# A minibinder against a TonB-dependent receptor plug domain-containing protein

The surface covered by the binder combined hydrophobic side chains on β-strands with a short helical stretch bearing a serine and a tyrosine. A glutamate and several basic loop residues added charge. This patch belonged to a TonB-dependent receptor plug domain-containing protein from the Chryseobacterium group, and the sequence used may represent one domain of it. Nothing was tested at the bench: all structures and all effects on binding were model predictions.

Target sequence: MKVVLLFILFSNFLFAQNKFDSLTSKIKNLEWMRNLKNTENKGEKIQLIIKKIKTDSIVPQNLISNDLVLRDGEDFSNKCKILFFLENNKHLILFDLNKQPNFSIILNVLNQNTVKEINLLNIEDATKSYGGRGGCGAIILHSDKSKLSKQIGELQKKIKKGRKKKDF

Starting binder, 69 residues: DLDAMSPDDLRNMERVYRAHLALYDSEDEAVAAFRGAFRNFFRAKFGDDEGLFERMFREFVAEARRRLQ

Predicted structure:
Amino acid sequence: MKVVLLFILFSNFLFAQNKFDSLTSKIKNLEWMRNLKNTENKGEKIQLIIKKIKTDSIVPQNLISNDLVLRDGEDFSNKCKILFFLENNKHLILFDLNKQPNFSIILNVLNQNTVKEINLLNIEDATKSYGGRGGCGAIILHSDKSKLSKQIGELQKKIKKGRKKKDF
Amino acid sequence: DLDAMSPDDLRNMERVYRAHLALYDSEDEAVAAFRGAFRNFFRAKFGDDEGLFERMFREFVAEARRRLQ
């Protein structure tokens, strides 16, 4: 009984580790980017992007941006996440649902009508702009819808207020 | 000194600045990391002039902070 329970717990740990490794794989993320580039329909592109943002929510961004290089000198250059941004007029947000799950509300209103343009940055351009965090590339969604701009502004205001209370 | 930057360059660097604010937990960390991105831009456009870089960087960050208030 106890040995079977230990095997079950160990197997669950291995499955979680494998999922994390798959989602942070540079090779697999670059394959995903190529598949996105090959998708002609704008609405389909947006749905693929939304699905990827949600799937990636189990991976903390700080694992890639924190001191992984400082720990033991192991090569972590093969671990990254694609950066997903939304720019709407004066607002820019990063879709990292692990850190800020409230931005899922914005994902629910993204479609071919609310997204004006999808800008894909390759690794070279993304790393020039964002450093190591751009190691898998970046995608910038552009929108000019005023209702969406208001929603983003309201969410960012709430996040700043909550952050101040947490920090002190 | 910001007059030396084109409107397109100003918009692009402002986007990059805002992206760093979103990527980091504190403004100080974001500005520190943004300095590297701004240097890459500066080197490509203006070469290696450390004095001009420091002035343009300070002016850019000050203006970006003002516009976000």
């Amino acid at each position: 009984m106890k040995v079977v329970l230990l095997f079950i717990l160990f197997s669950n740990f291995l499955f979680a580790q494998n999922k994390f490794d798959s989602l942070t794989s540079k090779i697999k993320n670059l394959e995903w980017m190529r598949n996105l580039k090959n998708t002609e329909n704008k609405g389909e592109k947006i749905q693929l992007i939304i699905k990827k943002i949600k799937t990636d929510s189990i991976v903390p961004q700080n694992l890639i941006s924190n001191d992984l290089v400082l720990r033991d000198g192991e090569d972590f250059s093969n671990k990254c996440k694609i950066l997903f941004f939304l720019e709407n007029n004066k607002h820019l947000i990063l879709f990292d649902l692990n850190k800020q799950p409230n931005f899922s509300i914005i994902l629910n209103v993204l479609n071919q009508n609310t997204v004006k343009e999808i800008n894909l940055l390759n690794i070279e351009d993304a790393t020039k702009s964002y450093g190591g965090r751009g190691g898998c590339g970046a995608i910038i969604l552009h929108s000019d819808k005023s209702k969406l701009s208001k929603q983003i502004g309201e969410l960012q205001k709430k996040i700043k207020k909550g952050r101040k209370k947490k920090d002190f | 000194d910001l007059d030396a930057m084109s409107p397109d360059d100003l918009r692009n660097m402002e986007r990059v600045y805002r992206a760093h604010l979103a990527l980091y937990d504190s403004e100080d960390e974001a500005v520190a990391a943004f300095r590297g991105a701004f240097r890459n831009f500066f080197r490509a456009k203006f070469g290696d002039d450390e004095g001009l870089f420091e002035r343009m960087f300070r002016e850019f960050v000050a203006e970006a902070r003002r516009r976000l208030q």

In the starting model, binder helix 1 made most of the contacts. Its Arg15, Val16, Arg18, Ala19, His20 and Leu23 lay across a target surface that included Phe85, Glu87, Leu92, Leu94, Ser129 and Tyr130. In the following loop, binder Tyr24 rested against target Arg133, and binder Asp25 formed a salt bridge with target Lys99. Helix 2 presented Ala37 and Asn40 to target Ser129 and Lys128, respectively.

A script chose the replacements. Each mutant was built on the running best, initially the starting binder, and compared with it.

## Mutant 1: A22E/A62P

In terms of predicted binding, A22E/A62P made the binder inferior to the running best. Binder Ala22, in helix 1, had only grazed target Leu94 and Lys99. Glu22 also brushed Leu92 and Gln156 but made no firm contact, while binder Arg18 gained a salt bridge to target Glu87. Position 62, in helix 3, had no lasting target contact either way. A carboxylate beside leucines may have been costly, as may a proline within a helix, but the two effects could not be separated.

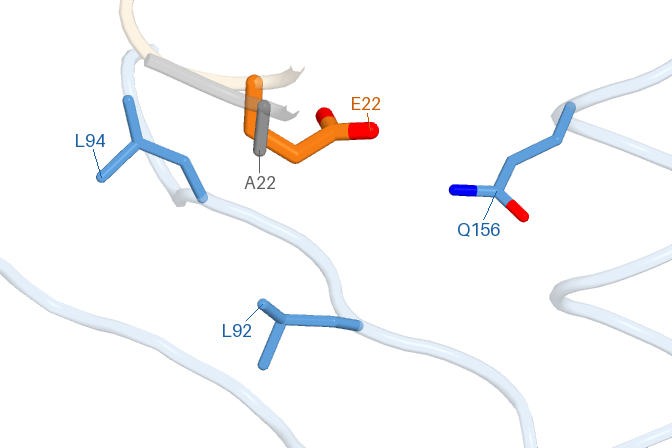
A22E beside target Leu92, Leu94 and Gln156, with the old side chain in gray, the new one in orange and target residues in blue. Only one of the repeated predictions is pictured each time, with dashes for its possible hydrogen bonds; the discussion ignores those that don't recur across predictions.

## Mutant 2: R15G/V16R

The predicted grip of the R15G/V16R variant on the target loosened. In helix 1, binder Arg15 had formed a salt bridge with target Glu87, and Val16 had leaned on target Ser129. The mutant could not be placed reliably, so its contacts were unknown. Glycine removed the charged partner of Glu87, and arginine put a long cation where a compact side chain had sat; either could have contributed.

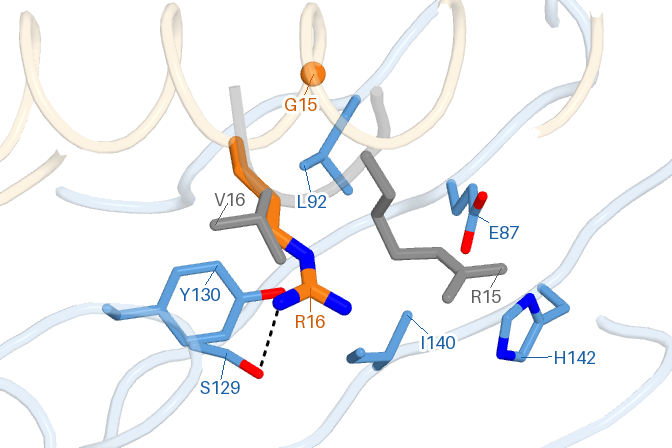
R15G/V16R with target Glu87, Leu92, Ser129 and Tyr130.

## Mutant 3: A19Y

The A19Y variant was predicted to associate far less readily than the running best. The methyl group of binder Ala19, in helix 1, had nestled against target Phe85 and Tyr130. With tyrosine there, no dependable complex emerged. The two target rings probably left too little room for a third.

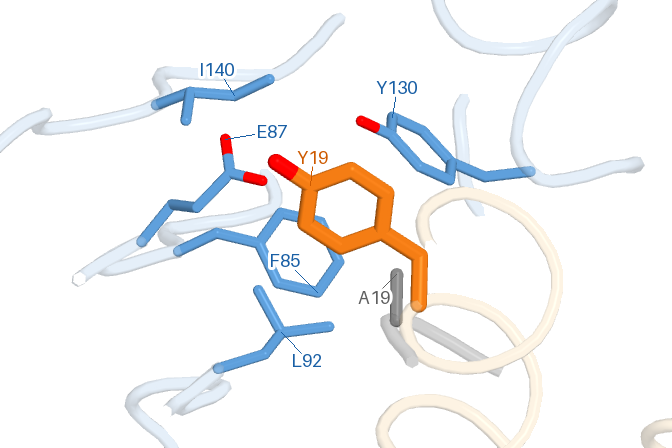
A19Y among target Phe85, Glu87, Leu92, Tyr130 and Ile140.

## Mutant 4: R18Q

Swapped into the running best, R18Q left predicted binding about the same. Binder Arg18, in helix 1, had hydrogen-bonded to the backbone of target Lys90 and lain against Lys90 and Leu92. Gln18 kept that bond and the Leu92 contact, and traded the packing against Lys90 for a hydrogen bond to the Leu92 backbone. A neutral amide apparently served as well as a positive charge here. The replacement was not kept.

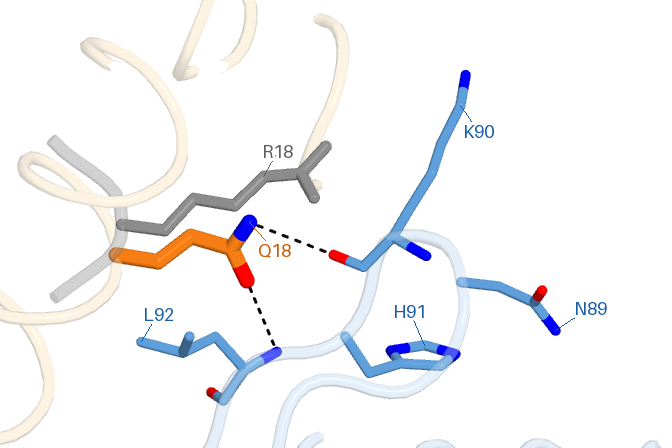
R18Q next to target Lys90, His91 and Leu92.

## Mutant 5: A37M

With A37M, interaction with the target was predicted to be strongly disfavored. Binder Ala37, in helix 2, had sat against target Ser129, and the methionine mutant had no trustworthy bound arrangement. Helix 2 may have approached the target too closely to accommodate a longer side chain.

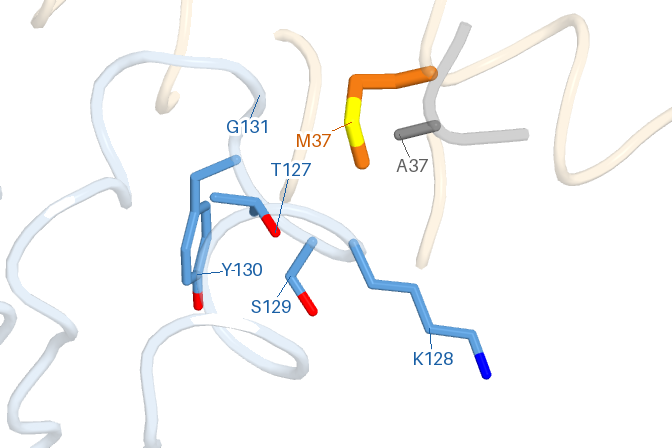
A37M facing target Lys128, Ser129 and Tyr130.

## Mutant 6: A37L

For binding the target, A37L was expected to make the binder far inferior to the running best. A branched side chain now replaced the methyl group that had met target Ser129, and again the binder's position was uncertain. Two differently shaped hydrophobic residues had fared alike, which suggested a shortage of space.

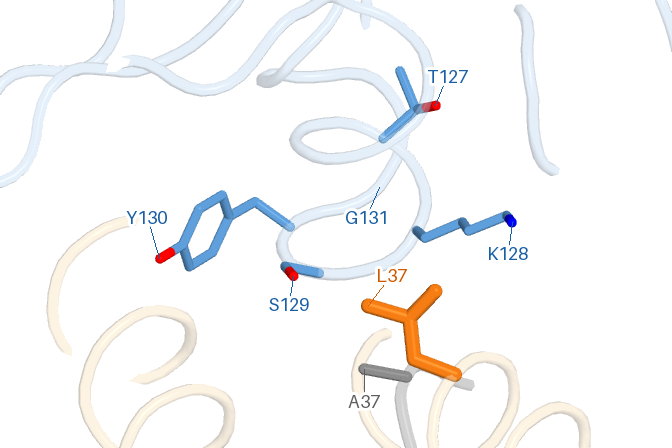
A37L facing target Lys128, Ser129 and Tyr130.

## Mutant 7: A37G/F60L

The modelled grip of the A37G/F60L variant loosened sharply, and no reliable complex was obtained. Crowding could not explain a loss from glycine, which instead removed the methyl group touching target Ser129 and may have destabilized helix 2. Binder Phe60, in helix 3, had made no consistent target contact, but shrinking it could have disturbed the binder's own fold. Neither replacement could be blamed alone.

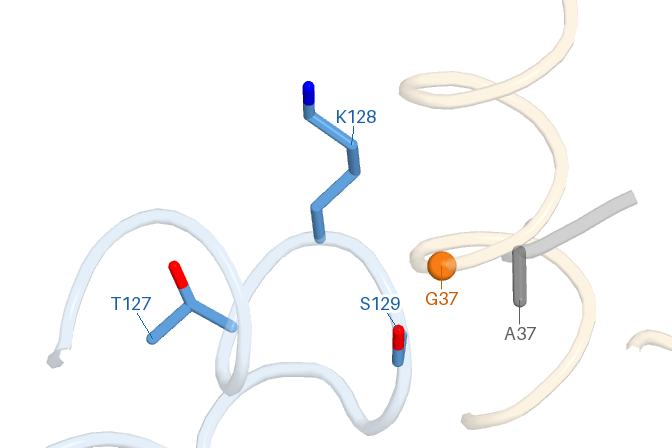
A37G, from the A37G/F60L mutant, near target Thr127, Lys128 and Ser129.

## Mutant 8: N40Q/R67K

The N40Q/R67K variant was computed to associate much less readily than the running best. Binder Asn40, in helix 2, had hydrogen-bonded to the backbone of target Lys128, whereas Arg67, in helix 3, had no stable target contact. The mutant's placement was unresolved. Glutamine's extra methylene may have moved the amide out of bonding position, although an effect of R67K was not excluded.

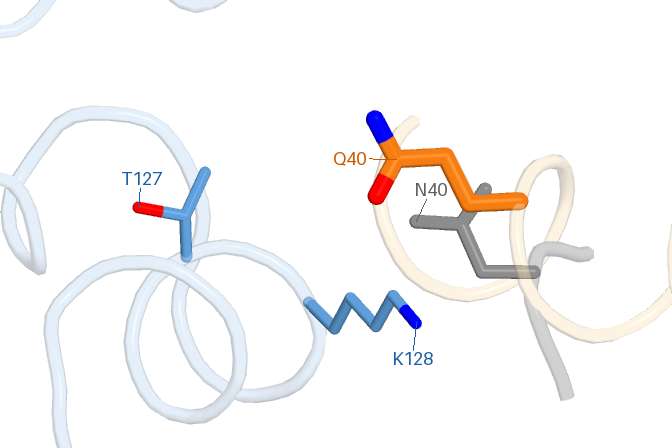
N40Q, from the N40Q/R67K mutant, beside target Thr127 and Lys128.

## Mutant 9: R15A

Introduced into the running best, R15A severely impaired predicted binding. Alanine could reproduce neither the salt bridge nor the packing of binder Arg15 with target Glu87, and no convincing docked structure remained. Because alanine suits helices, the loss pointed to the missing arginine side chain more than to a weakened helix 1.

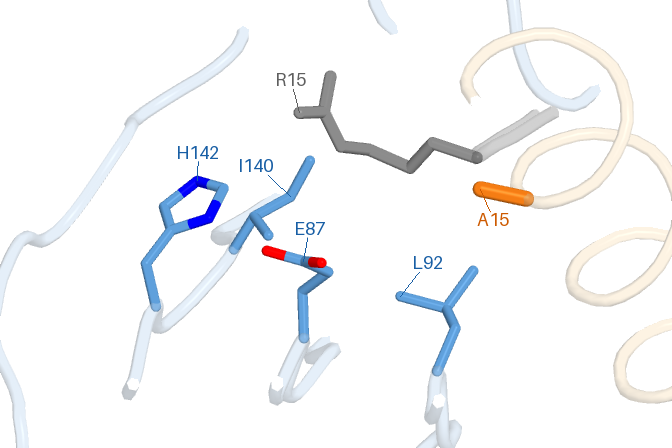
R15A with target Glu87, Leu92, Ile140 and His142.

## Mutant 10: R15L/H20A

Under R15L/H20A, the computed interaction was heavily disfavored, with no well-defined binding mode. Leucine offered bulk at binder position 15 but no charge for target Glu87. Alanine at position 20, also in helix 1, removed the histidine ring that had lain against target Tyr130. The result fitted a need for Arg15, but left the cost of H20A unknown.

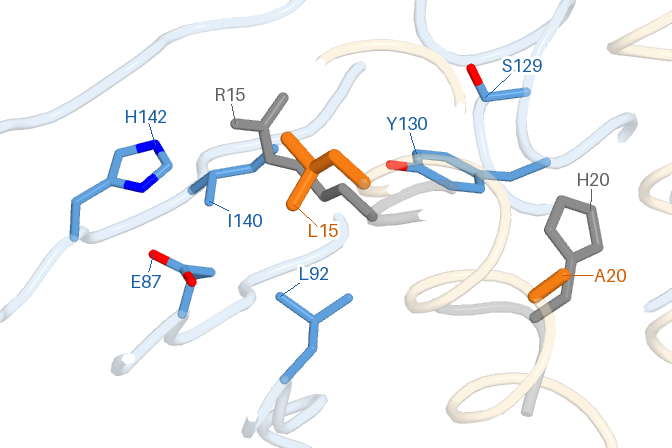
R15L/H20A with target Glu87, Leu92, Ser129 and Tyr130.

## Mutant 11: H20V/Y24N

In predicted binding, H20V/Y24N left the binder far inferior to the running best. Binder His20 had contacted target Tyr130, and Tyr24, in the loop after helix 1, had contacted target Arg133. Both rings gave way to smaller side chains, and the model could not settle on a complex. This mutant alone did not reveal which replacement mattered.

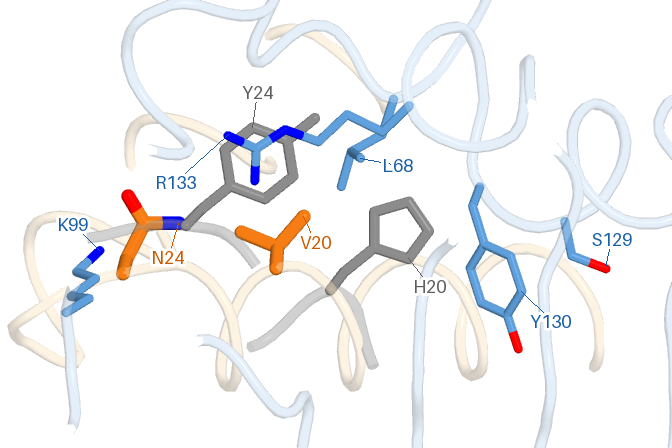
H20V/Y24N with target Lys99, Ser129, Tyr130 and Arg133.

## Mutant 12: Y24N

The predicted grip of the Y24N variant tightened, and it became the running best. Binder Tyr24 had rested on target Arg133, whereas Asn24 scarcely reached it, so the contacts at this position did not explain the gain. Asparagine adopts turn conformations readily and may have suited the loop better. The result also implicated H20V in the previous loss, perhaps because β-branched valine fits helices poorly and lacks histidine's ring and polar groups.

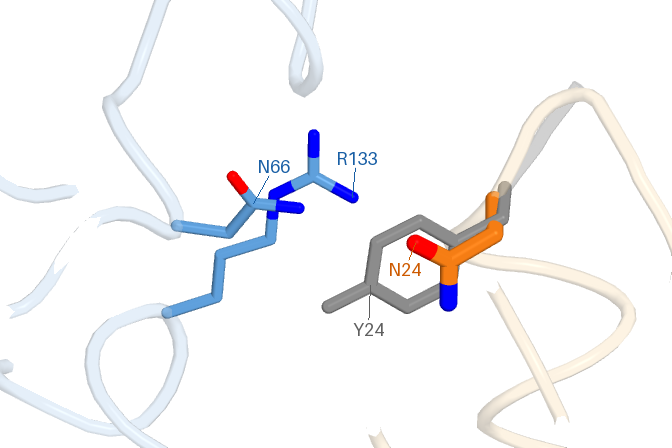
Y24N near target Asn66 and Arg133.

## Mutant 13: H20L/R67S

The H20L/R67S variant was expected to associate less readily than the running best. In the Y24N background, binder His20 both touched target Tyr130 and hydrogen-bonded to the backbone of Ser129. Leu20 preserved the Tyr130 contact but lost the bond, and binder Arg18 no longer lay against target Leu92. Position 67 formed no persistent target contact with either residue. Histidine's polar ring probably offered something that a hydrocarbon could not, although R67S was never tested alone.

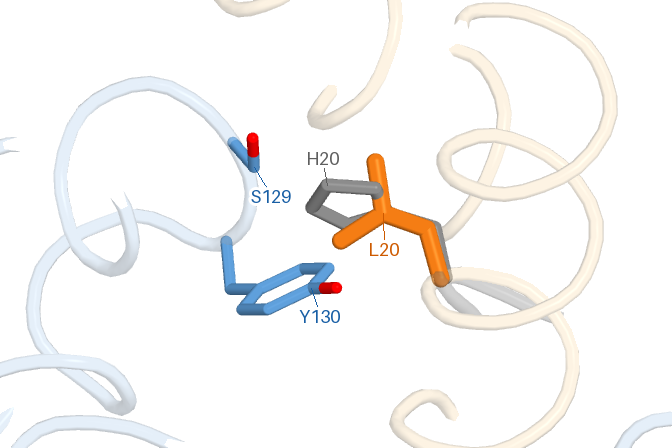
H20L, from the H20L/R67S mutant, beside target Ser129 and Tyr130.

## Mutant 14: A22W

Placed in the running best, A22W boosted predicted binding and was carried forward with Y24N. Binder Ala22 had only skimmed target Leu94. Trp22 lay against target Ile93, Leu94, Gln100, Phe103 and Gln156 and hydrogen-bonded to the Leu92 backbone, while binder Arg18 gave up its packing against target Lys90. The indole apparently filled a partly hydrophobic space that alanine had left empty and glutamate had only brushed, while also supplying a hydrogen-bond donor.

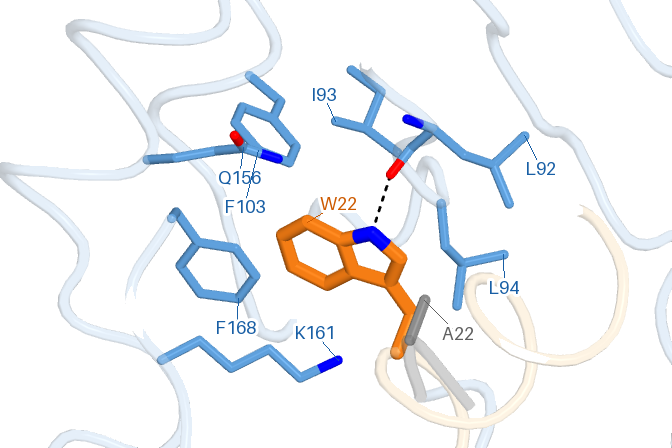
A22W among target Leu92, Ile93, Leu94, Phe103 and Gln156.

## Mutant 15: W22F/A37N

With W22F/A37N, the modelled interaction was strongly disfavored, and the binder's location on the target became uncertain. Phenylalanine at binder position 22 had a smaller ring than tryptophan and no NH for the backbone of target Leu92. Asparagine enlarged binder position 37 against target Ser129. Given the methionine and leucine results, A37N might have been enough to cause the loss, so phenylalanine could not be judged separately.

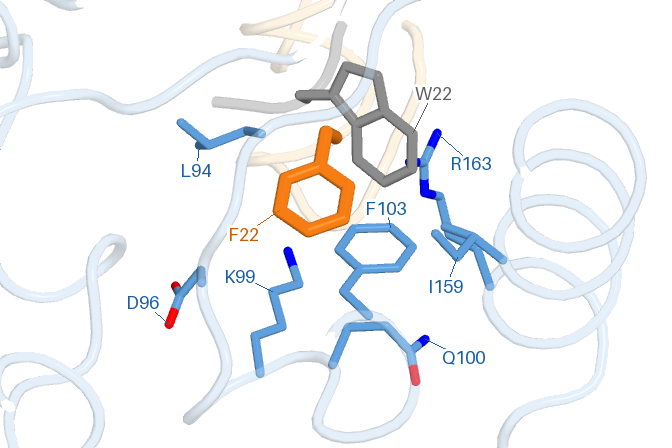
W22F, from the W22F/A37N mutant, with target Leu94, Gln100, Phe103 and Ile159.

## Mutant 16: G36E/A44E

In terms of predicted binding, G36E/A44E made the binder superior to the running best, and both replacements were kept. Neither helix 2 position held a lasting target contact before or after, so direct contacts did not account for the gain. Replacing glycine may have steadied the helix, or the added negative charge may have complemented the lysine-rich target at a distance. Neither replacement was isolated.

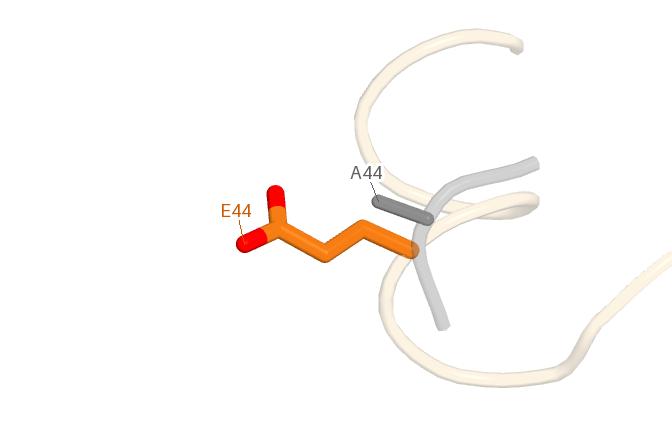
A44E, from the G36E/A44E mutant, with no target residue close enough to be drawn.

## The overall best design

The best design carried A22W/Y24N/G36E/A44E. It was predicted to bind far better than the starting binder, and its interface was modelled with confidence.

Final sequence: DLDAMSPDDLRNMERVYRAHLWLNDSEDEAVAAFREAFRNFFREKFGDDEGLFERMFREFVAEARRRLQ

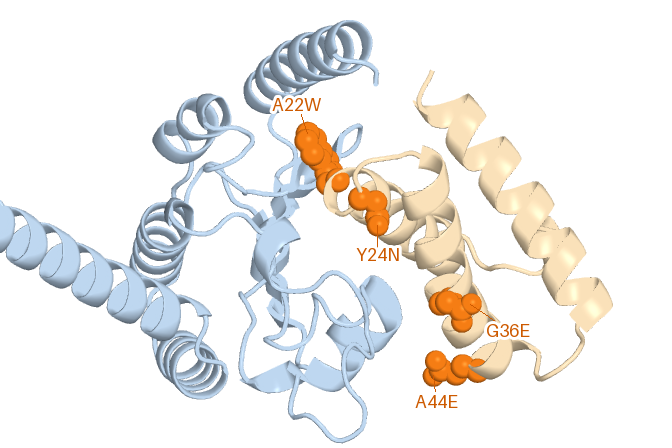
The whole final complex, with the target in pale blue, the binder in pale orange and the side chains that differ from the start as orange spheres.

## What this target wants from a binder

The predictions favored an interface carried by binder helix 1, with arginine at position 15 to pair with target Glu87 and a small alanine at 19 against target Phe85 and Tyr130. At 22 they favored tryptophan, which bonded to the target's Leu92 backbone and reached Leu94, Phe103 and, in the final model, Ile159. Histidine at 20 appeared preferable for meeting target Ser129 and Tyr130, while position 18 accepted either arginine or glutamine for backbone hydrogen bonding. Binder Leu23 and Asp25 maintained contacts with target Leu94 and Lys99, respectively, but were never varied.

Beyond helix 1, the predictions favored asparagine over tyrosine at binder position 24, alanine at 37 against target Ser129, and glutamates at 36 and 44 as a pair. Less certainly, they favored keeping Asn40 for the backbone of target Lys128. They argued most clearly against removing Arg15 or adding bulk at 19 or 37, and more tentatively against aliphatic residues at 20.